An isoleucine on a glycine-flanked loop sits at the heart of this site on bacterial O-acetyl-ADP-ribose deacetylase, the target of a 66-residue minibinder. All structures and binding outcomes here are computed, not measured.

Target: MGQVHLVQGDITQFAVDAIVNAANEALLPGGGVSGAIHRAAGPELAEACRKVAPCPTGEARLTPGFRLPARYVIHTVGPIWRGGTHGEAALLERAYRQSLALARQHRLSTVAFPSISTGIYGYPLAEAAPIALRVLLEEAPHFQALYLVAYDDTTYQAYQQAWERLTGRPYPSS

Starting binder: SLEDIIYMLENYLRRNGIDRPYRRIKRAVKKGRATREVLEEILREAVRRNGKAAQEALDALRSFVF

Structure prediction before any mutation:
């Protein structure tokens, strides 16, 4: 039975079938986790992205992982935060669901996610984390493992709080 | 949309304490002059003064297709 793992670490180092990139619609390298993924994957990733761009908000695109330990990158675009009144929750949920739908379509068994939209796009962690975790928990039976990877301790704590909220139990400490 | 991008940039700059570009963007918006070109110029100047955090804002602006 598939499980959801909360991990603090560097997503570019995960040896999984796919890592998810918190991308922009043009699929250009950008900053944050997207910049880190492009740097680790090498310049071929940007070339591959040009062939599948654009990716509208809420959609996902697949590329090879190139120099990454991961076999593939799933590029998805979450919403820019506008205070929560512009359909942001539904768009963020769609980004997670479409990434996993694409992973299932390609029969990928292990997928690692960053925190989508919570960097420069401004989505509050406390509101984004439950959306992410609920989708991953619902989809986990279709996968060997799903990872929700926190860049820093603040993000990891937000994931742990969402875990307890959704499951009624604390996340087991590592 | 340009409106979403402006909101994003203002929020990011304010949150990170990058005050001068934040104020310049707000002023440009108030005067109806907040074009992509104006935003880019403001952020390029900010990169020269503030480095990494301002660069992330500039990269984000450049990632949007208008």
């Amino acid at each position: 039975m598939g499980q959801v793992h909360l991990v603090q670490g560097d997503i570019t180092q995960f040896a999984v079938d796919a890592i998810v990139n918190a991308a922009n619609e043009a699929l250009l390298p950008g900053g944050g986790v997207s910049g880190a993924i492009h740097r680790a994957a090498g310049p071929e990733l940007a070339e591959a992205c040009r062939k599948v761009a654009p990716c509208p908000t809420g959609e996902a695109r697949l590329t090879p992982g190139f120099r990454l330990p991961a076999r593939y990158v799933i590029h998805t675009v979450g919403p820019i935060w506008r205070g929560g009144t512009h359909g942001e929750a539904a768009l963020l949920e769609r980004a997670y669901r479409q990434s996993l739908a694409l992973a299932r379509q390609h029969r990928l068994s292990t997928v690692a996610f960053p925190s989508i939209s919570t960097g420069i796009y401004g989505y509050p962690l406390a509101e984004a984390a439950p959306i992410a975790l609920r989708v991953l928990l619902e989809e986990a039976p279709h996968f060997q493992a799903l990872y929700l990877v926190a860049y820093d301790d603040t993000t990891y704590q937000a994931y742990q709080q969402a875990w307890e909220r959704l499951t009624g139990r604390p996340y087991p400490s590592s | 949309s340009l409106e979403d991008i402006i909101y994003m940039l203002e929020n990011y700059l304010r949150r990170n304490g990058i005050d001068r570009p934040y104020r310049r963007i707000k002023r440009a918006v108030k005067k109806g002059r907040a074009t992509r070109e104006v935003l880019e110029e403001i952020l390029r100047e900010a990169v020269r003064r503030n480095g990494k955090a301002a660069q992330e804002a500039l990269d984000a602006l450049r990632s949007f297709v208008f």

That isoleucine, Ile120, forms a hydrophobic patch with the target's Ile80 and Tyr121, while nearby Arg82 offers a positive charge. The binder meets them mainly through helices 1 and 4. Each variant is built on and compared with the template, the best design so far.

## Variant 1

Q: True or false: with A60T, predicted binding falls below the template's.

A: False; it improves. In helix 4, threonine rests against target Ile120 as alanine did, and binder Ser63 gains a hydrogen bond to target Asn24. The branched side chain may fit more snugly. This becomes the template.

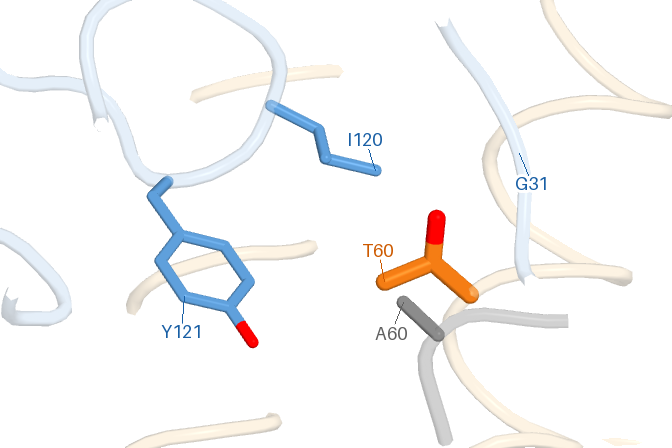
A60T, with the old side chain gray, the new one orange, and target Gly31, Ile120 and Tyr121 blue. Dashes in these pictures mark polar contacts in a single prediction; the text counts only contacts that most of the models share.

## Variant 2

Q: What happens to binding with L9Y+E56R+T60I?

A: It is predicted to deteriorate sharply. In the template, Leu9 grazes target Ile120, Thr60 presses against it, and Glu56 lies on target Gly31 and Gly32. The variant has no reliable placement. Larger side chains may crowd these loops, but no single edit can be blamed.

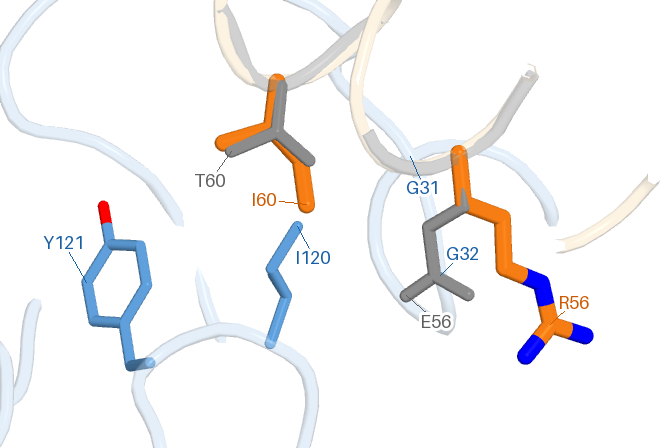
E56R+T60I overlaid on the template's pose, with target Gly31, Gly32, Ile120 and Tyr121.

## Variant 3

Q: Does predicted binding survive E3D+V29A+S63G intact?

A: Yes, and it improves. Binder position 3 still brushes target Arg82, and position 29 stays off the interface. Gly63 trades serine's hydrogen bond for light contact with target Asn24, Ala26 and Leu28, so that bond appears dispensable. The contacts leave the gain unexplained. All three edits carry forward.

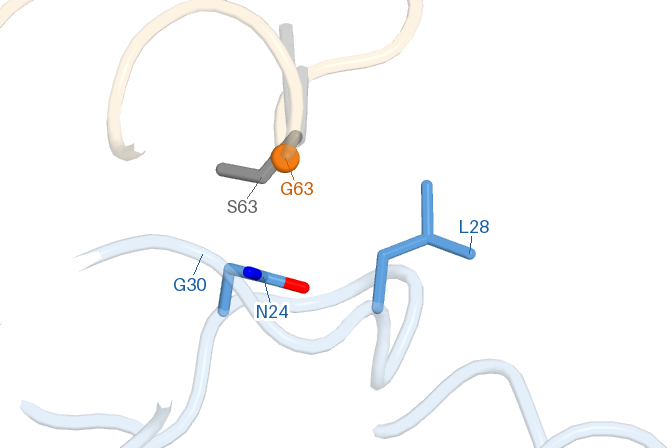
S63G with target Asn24, Leu28 and Gly30.

## Variant 4

Q: Is the binder worse than the template after Y7E+M8Y+Y12H?

A: Yes, its predicted binding is far worse. Along helix 1, Tyr7 lay against target Arg82, Met8 spanned the hydrophobic patch, and Tyr12 covered Ile120. No dependable complex emerges now, perhaps because a rigid ring replaces flexible methionine while both original tyrosines give way to smaller, more polar groups.

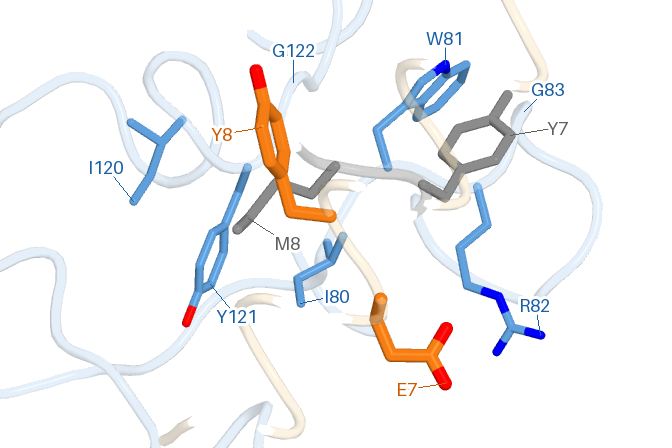
Y7E+M8Y with target Ile80, Trp81, Arg82, Ile120 and Tyr121.

## Variant 5

Q: L9Y+Y12R+A57N: good idea or bad idea for binding?

A: Bad idea; predicted binding drops steeply. Binder Tyr12 leaned on target Ile120, with Leu9 and Ala57 at its fringe. The variant cannot be placed with confidence. Charged and polar groups probably make poor neighbors for an isoleucine.

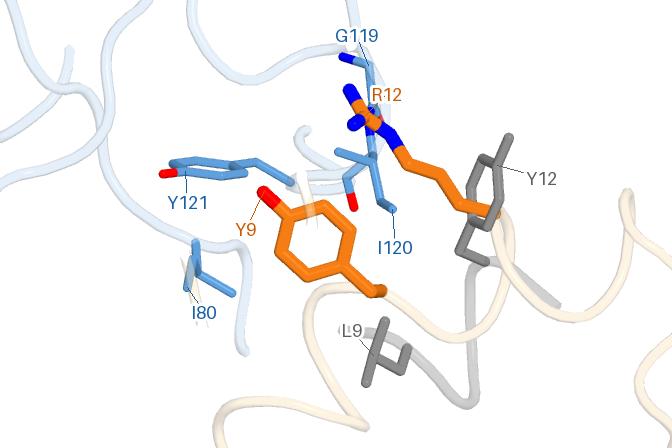
L9Y+Y12R overlaid on the template's pose, with target Ile80, Gly119, Ile120 and Tyr121.

## Variant 6

Q: True or false: with D4Q+Y7H+F64Y, predicted binding falls below the template's.

A: True, by a wide margin, and the new contacts are uncertain. Binder Asp4 formed a salt bridge with target Arg82, which neutral glutamine cannot replace. Shrinking Tyr7 beside that arginine may also hurt, as may adding a hydroxyl where Phe64 met target Ile80 and Tyr121.

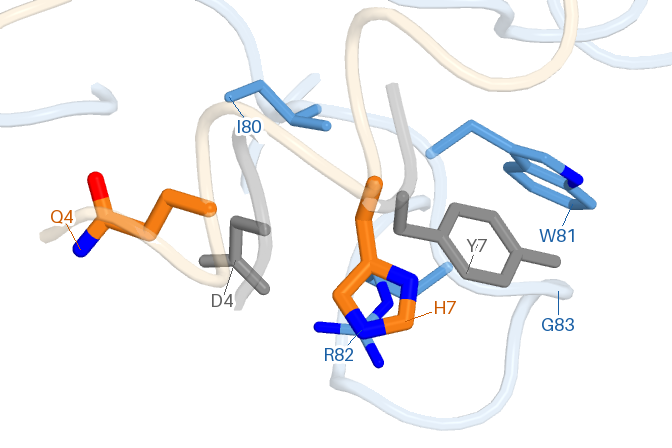
D4Q+Y7H overlaid on the template's pose, with target Ile80, Trp81, Arg82 and Gly83.

## Variant 7

Q: What happens to binding with A57S?

A: It is expected to deteriorate greatly. Ala57 in helix 4 only skims target Ile120, yet serine leaves no convincing bound arrangement. So light a contact hardly explains the loss; the hydroxyl may be poorly accommodated, or serine may weaken the helix.

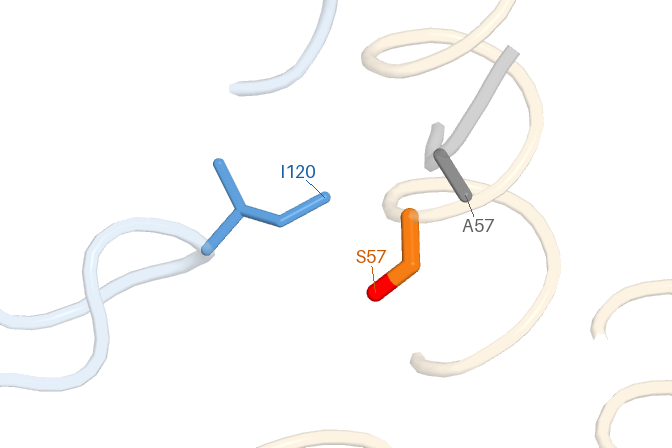
A57S with target Ile120.

## Variant 8

Q: Does predicted binding survive D4Q+M8A+E56R intact?

A: No, it weakens severely, with no trustworthy pose. The binder loses Asp4's charge opposite target Arg82 and Met8's reach across the hydrophobic patch, while position 56 reverses charge near target Gly31 and Gly32. Any of these could contribute.

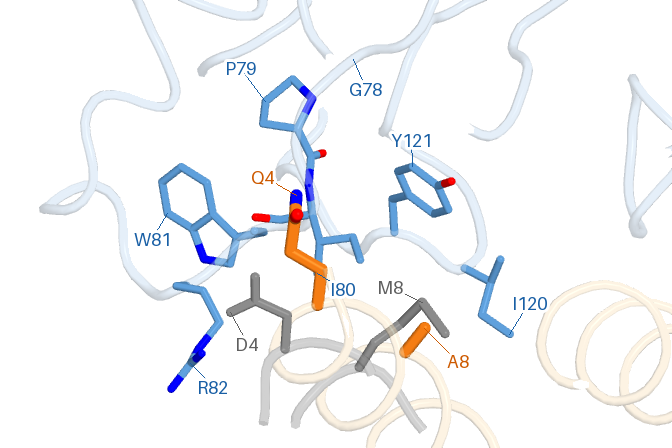
D4Q+M8A overlaid on the template's pose, with target Ile80, Arg82, Ile120 and Tyr121.

## Variant 9

Q: Is the binder worse than the template after E10V+P21A+K26E?

A: No, it is predicted to bind better. These positions in helices 1 and 2 make no lasting target contact before or after, so the benefit seems indirect. Replacing proline might steady helix 2, though that edit is not tested alone. All three join the template.

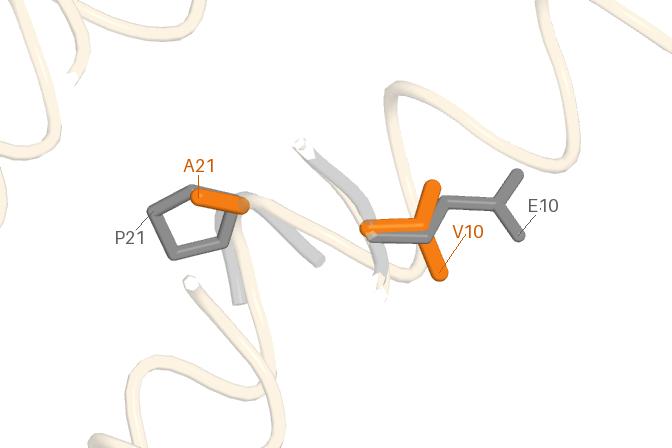
E10V+P21A, with no target residue close enough to draw.

## Variant 10

Q: D3A+L9I+R15D: good idea or bad idea for binding?

A: Bad idea; computed affinity plunges. In helix 1, Asp3 brushed target Arg82, Leu9 grazed Ile120, and Arg15 skirted the Ile120 loop. Their replacements keep none of this, and binder Asp4 slips off target Ile80. Binder Asp59 and Val65 now meet target Gly30 and Ala26 respectively, suggesting a shifted fit.

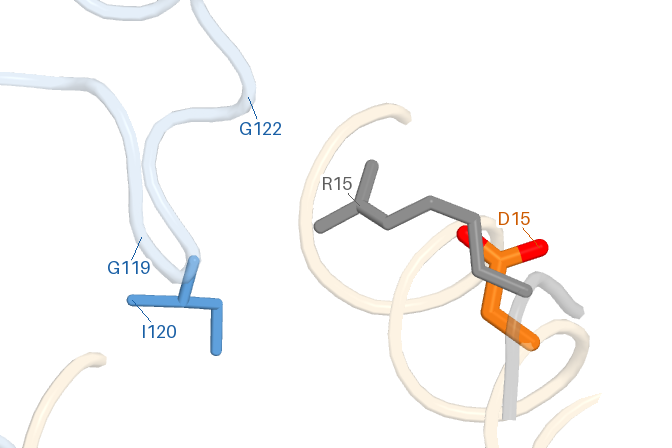
R15D with target Gly119, Ile120 and Gly122.

## Variant 11

Q: True or false: with I5V+R14K+K52P, predicted binding falls below the template's.

A: True. Binder Val5 newly brushes target Ile80, while positions 14 and 52 stay clear. Binder Glu56 settles against target Gly31 and Ile120, and Gly63 gains a backbone hydrogen bond with target Glu25. These added contacts do not explain the decline; losing Lys52 from helix 4 may matter.

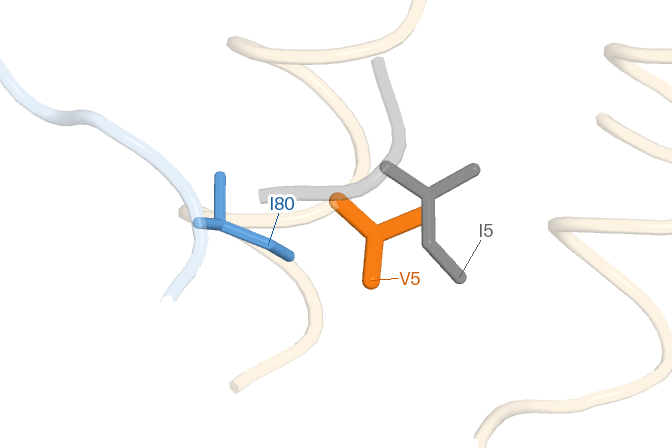
I5V with target Ile80.

## Variant 12

Q: What happens to binding with K52A?

A: Modelled binding deteriorates, although binder Asp59 gains contact with target Gly30. Neither lysine nor alanine engages the target here. Since both proline and helix-friendly alanine accompany losses, the lysine itself may help indirectly.

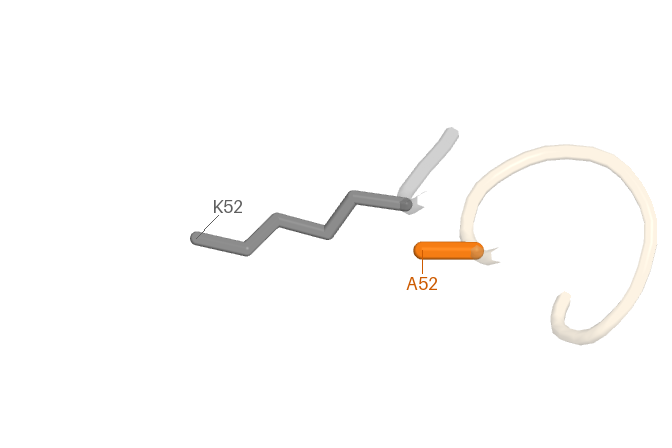
K52A, with no target residue close enough to draw.

## Variant 13

Q: Does predicted binding survive R44K intact?

A: Yes, it stays about level. The edit keeps a positive charge on helix 3, where neither side chain holds on to the target. The template retains Arg44.

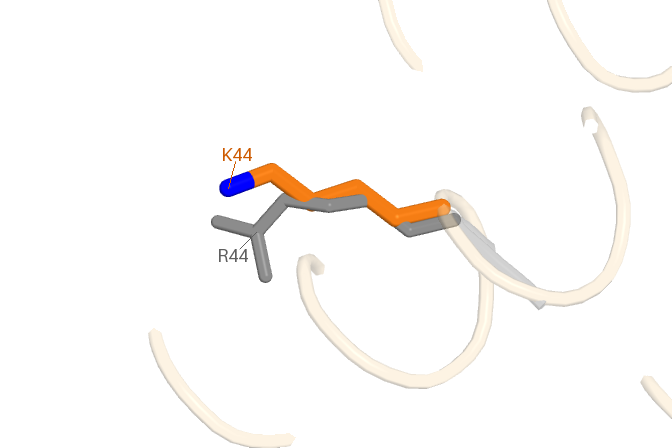
R44K, with no target residue close enough to draw.

## Variant 14

Q: Is the binder worse than the template after D3N+Y7S+M8Y?

A: Yes, far worse in the prediction, with no well-defined complex. Target Arg82 loses the binder's Tyr7 ring and the nearby charge of Asp3, and tyrosine again replaces Met8 over the hydrophobic patch. As in variant 4, the effects of positions 7 and 8 cannot be separated.

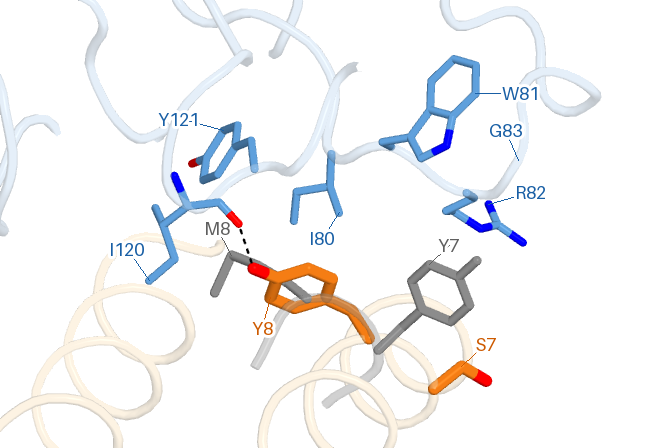
Y7S+M8Y with target Ile80, Trp81, Arg82, Ile120 and Tyr121.

## Variant 15

Q: F64L: good idea or bad idea for binding?

A: Neither, really; predicted binding holds steady. Phe64, in the loop after helix 4, sits against target Ile80 and Tyr121, whereas leucine only grazes target Asn24 and Tyr121. A smaller hydrophobic group apparently suffices. The template keeps Phe64.

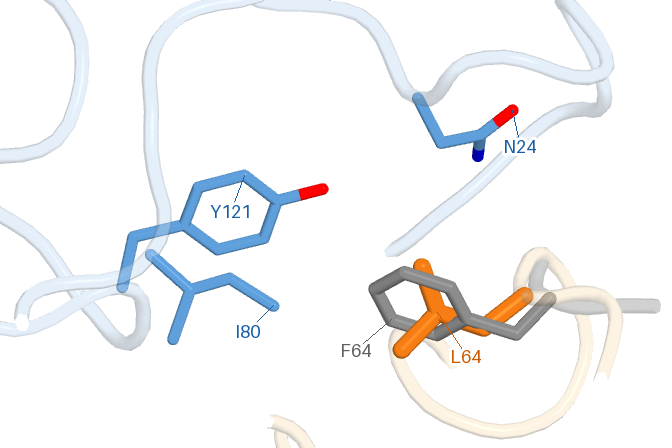
F64L with target Asn24, Ile80 and Tyr121.

## Variant 16

Q: True or false: with D4E+Y12E+R62P, predicted binding falls below the template's.

A: True, far below, and the binder's placement becomes uncertain. Glu4 lengthens the acid that paired with target Arg82, Glu12 puts charge where tyrosine covered target Ile120, and Pro62 may distort helix 4 where arginine brushed target Leu28. Each is a plausible cause.

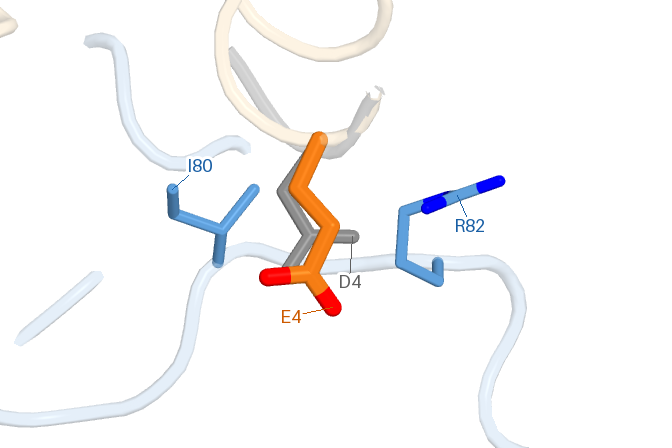
D4E overlaid on the template's pose, with target Ile80 and Arg82.

## Variant 17

Q: What happens to binding with V38T?

A: It is predicted to deteriorate sharply. Neither side chain reaches the target from helix 3, yet the interface changes: binder Asp59 meets target Gly30, Val65 meets target Glu25, and Gly63 forms a backbone hydrogen bond with target Ala26. Swapping a methyl for a hydroxyl may disturb the binder's own packing.

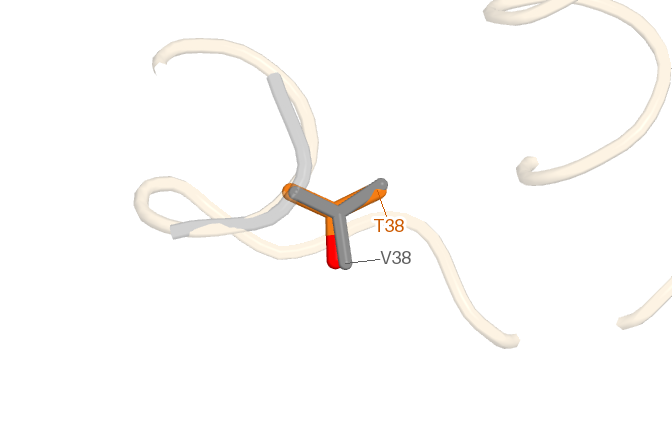
V38T with the template overlaid on the new pose and no target residue close enough to draw.

## What this target wants

The best design is variant 9, which carries E3D+E10V+P21A+K26E+V29A+A60T+S63G and is predicted to bind far better than the start, with a confidently modelled interface.

Final binder: SLDDIIYMLVNYLRRNGIDRAYRRIERAAKKGRATREVLEEILREAVRRNGKAAQEALDTLRGFVF

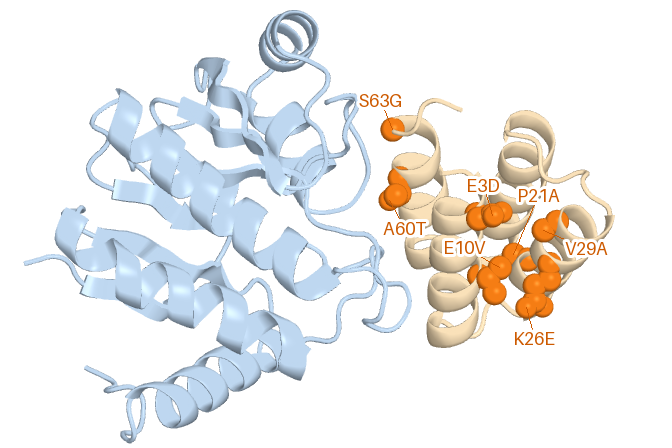
The final complex, with the target pale blue, the binder pale orange, and side chains that differ from the start as orange spheres.

The predictions favor largely nonpolar cover for the target's hydrophobic patch: flexible Met8 across Ile80, Ile120 and Tyr121, aromatic Tyr12 and compact Thr60 against Ile120, and phenylalanine or leucine at binder position 64 near Tyr121. At target Arg82, they favor an acid, binder Asp4, alongside a ring, Tyr7. The evidence for binder positions 4, 7, 8 and 12 comes from combined edits, so their individual weights are uncertain.

They disfavor adding charge or polarity at binder positions 12 and 57 beside Ile120, and stripping away Arg82's partners. They also favor keeping binder Ala57, Val38 and Lys52: a single edit at each lowers predicted binding, even though these residues touch the target lightly or not at all.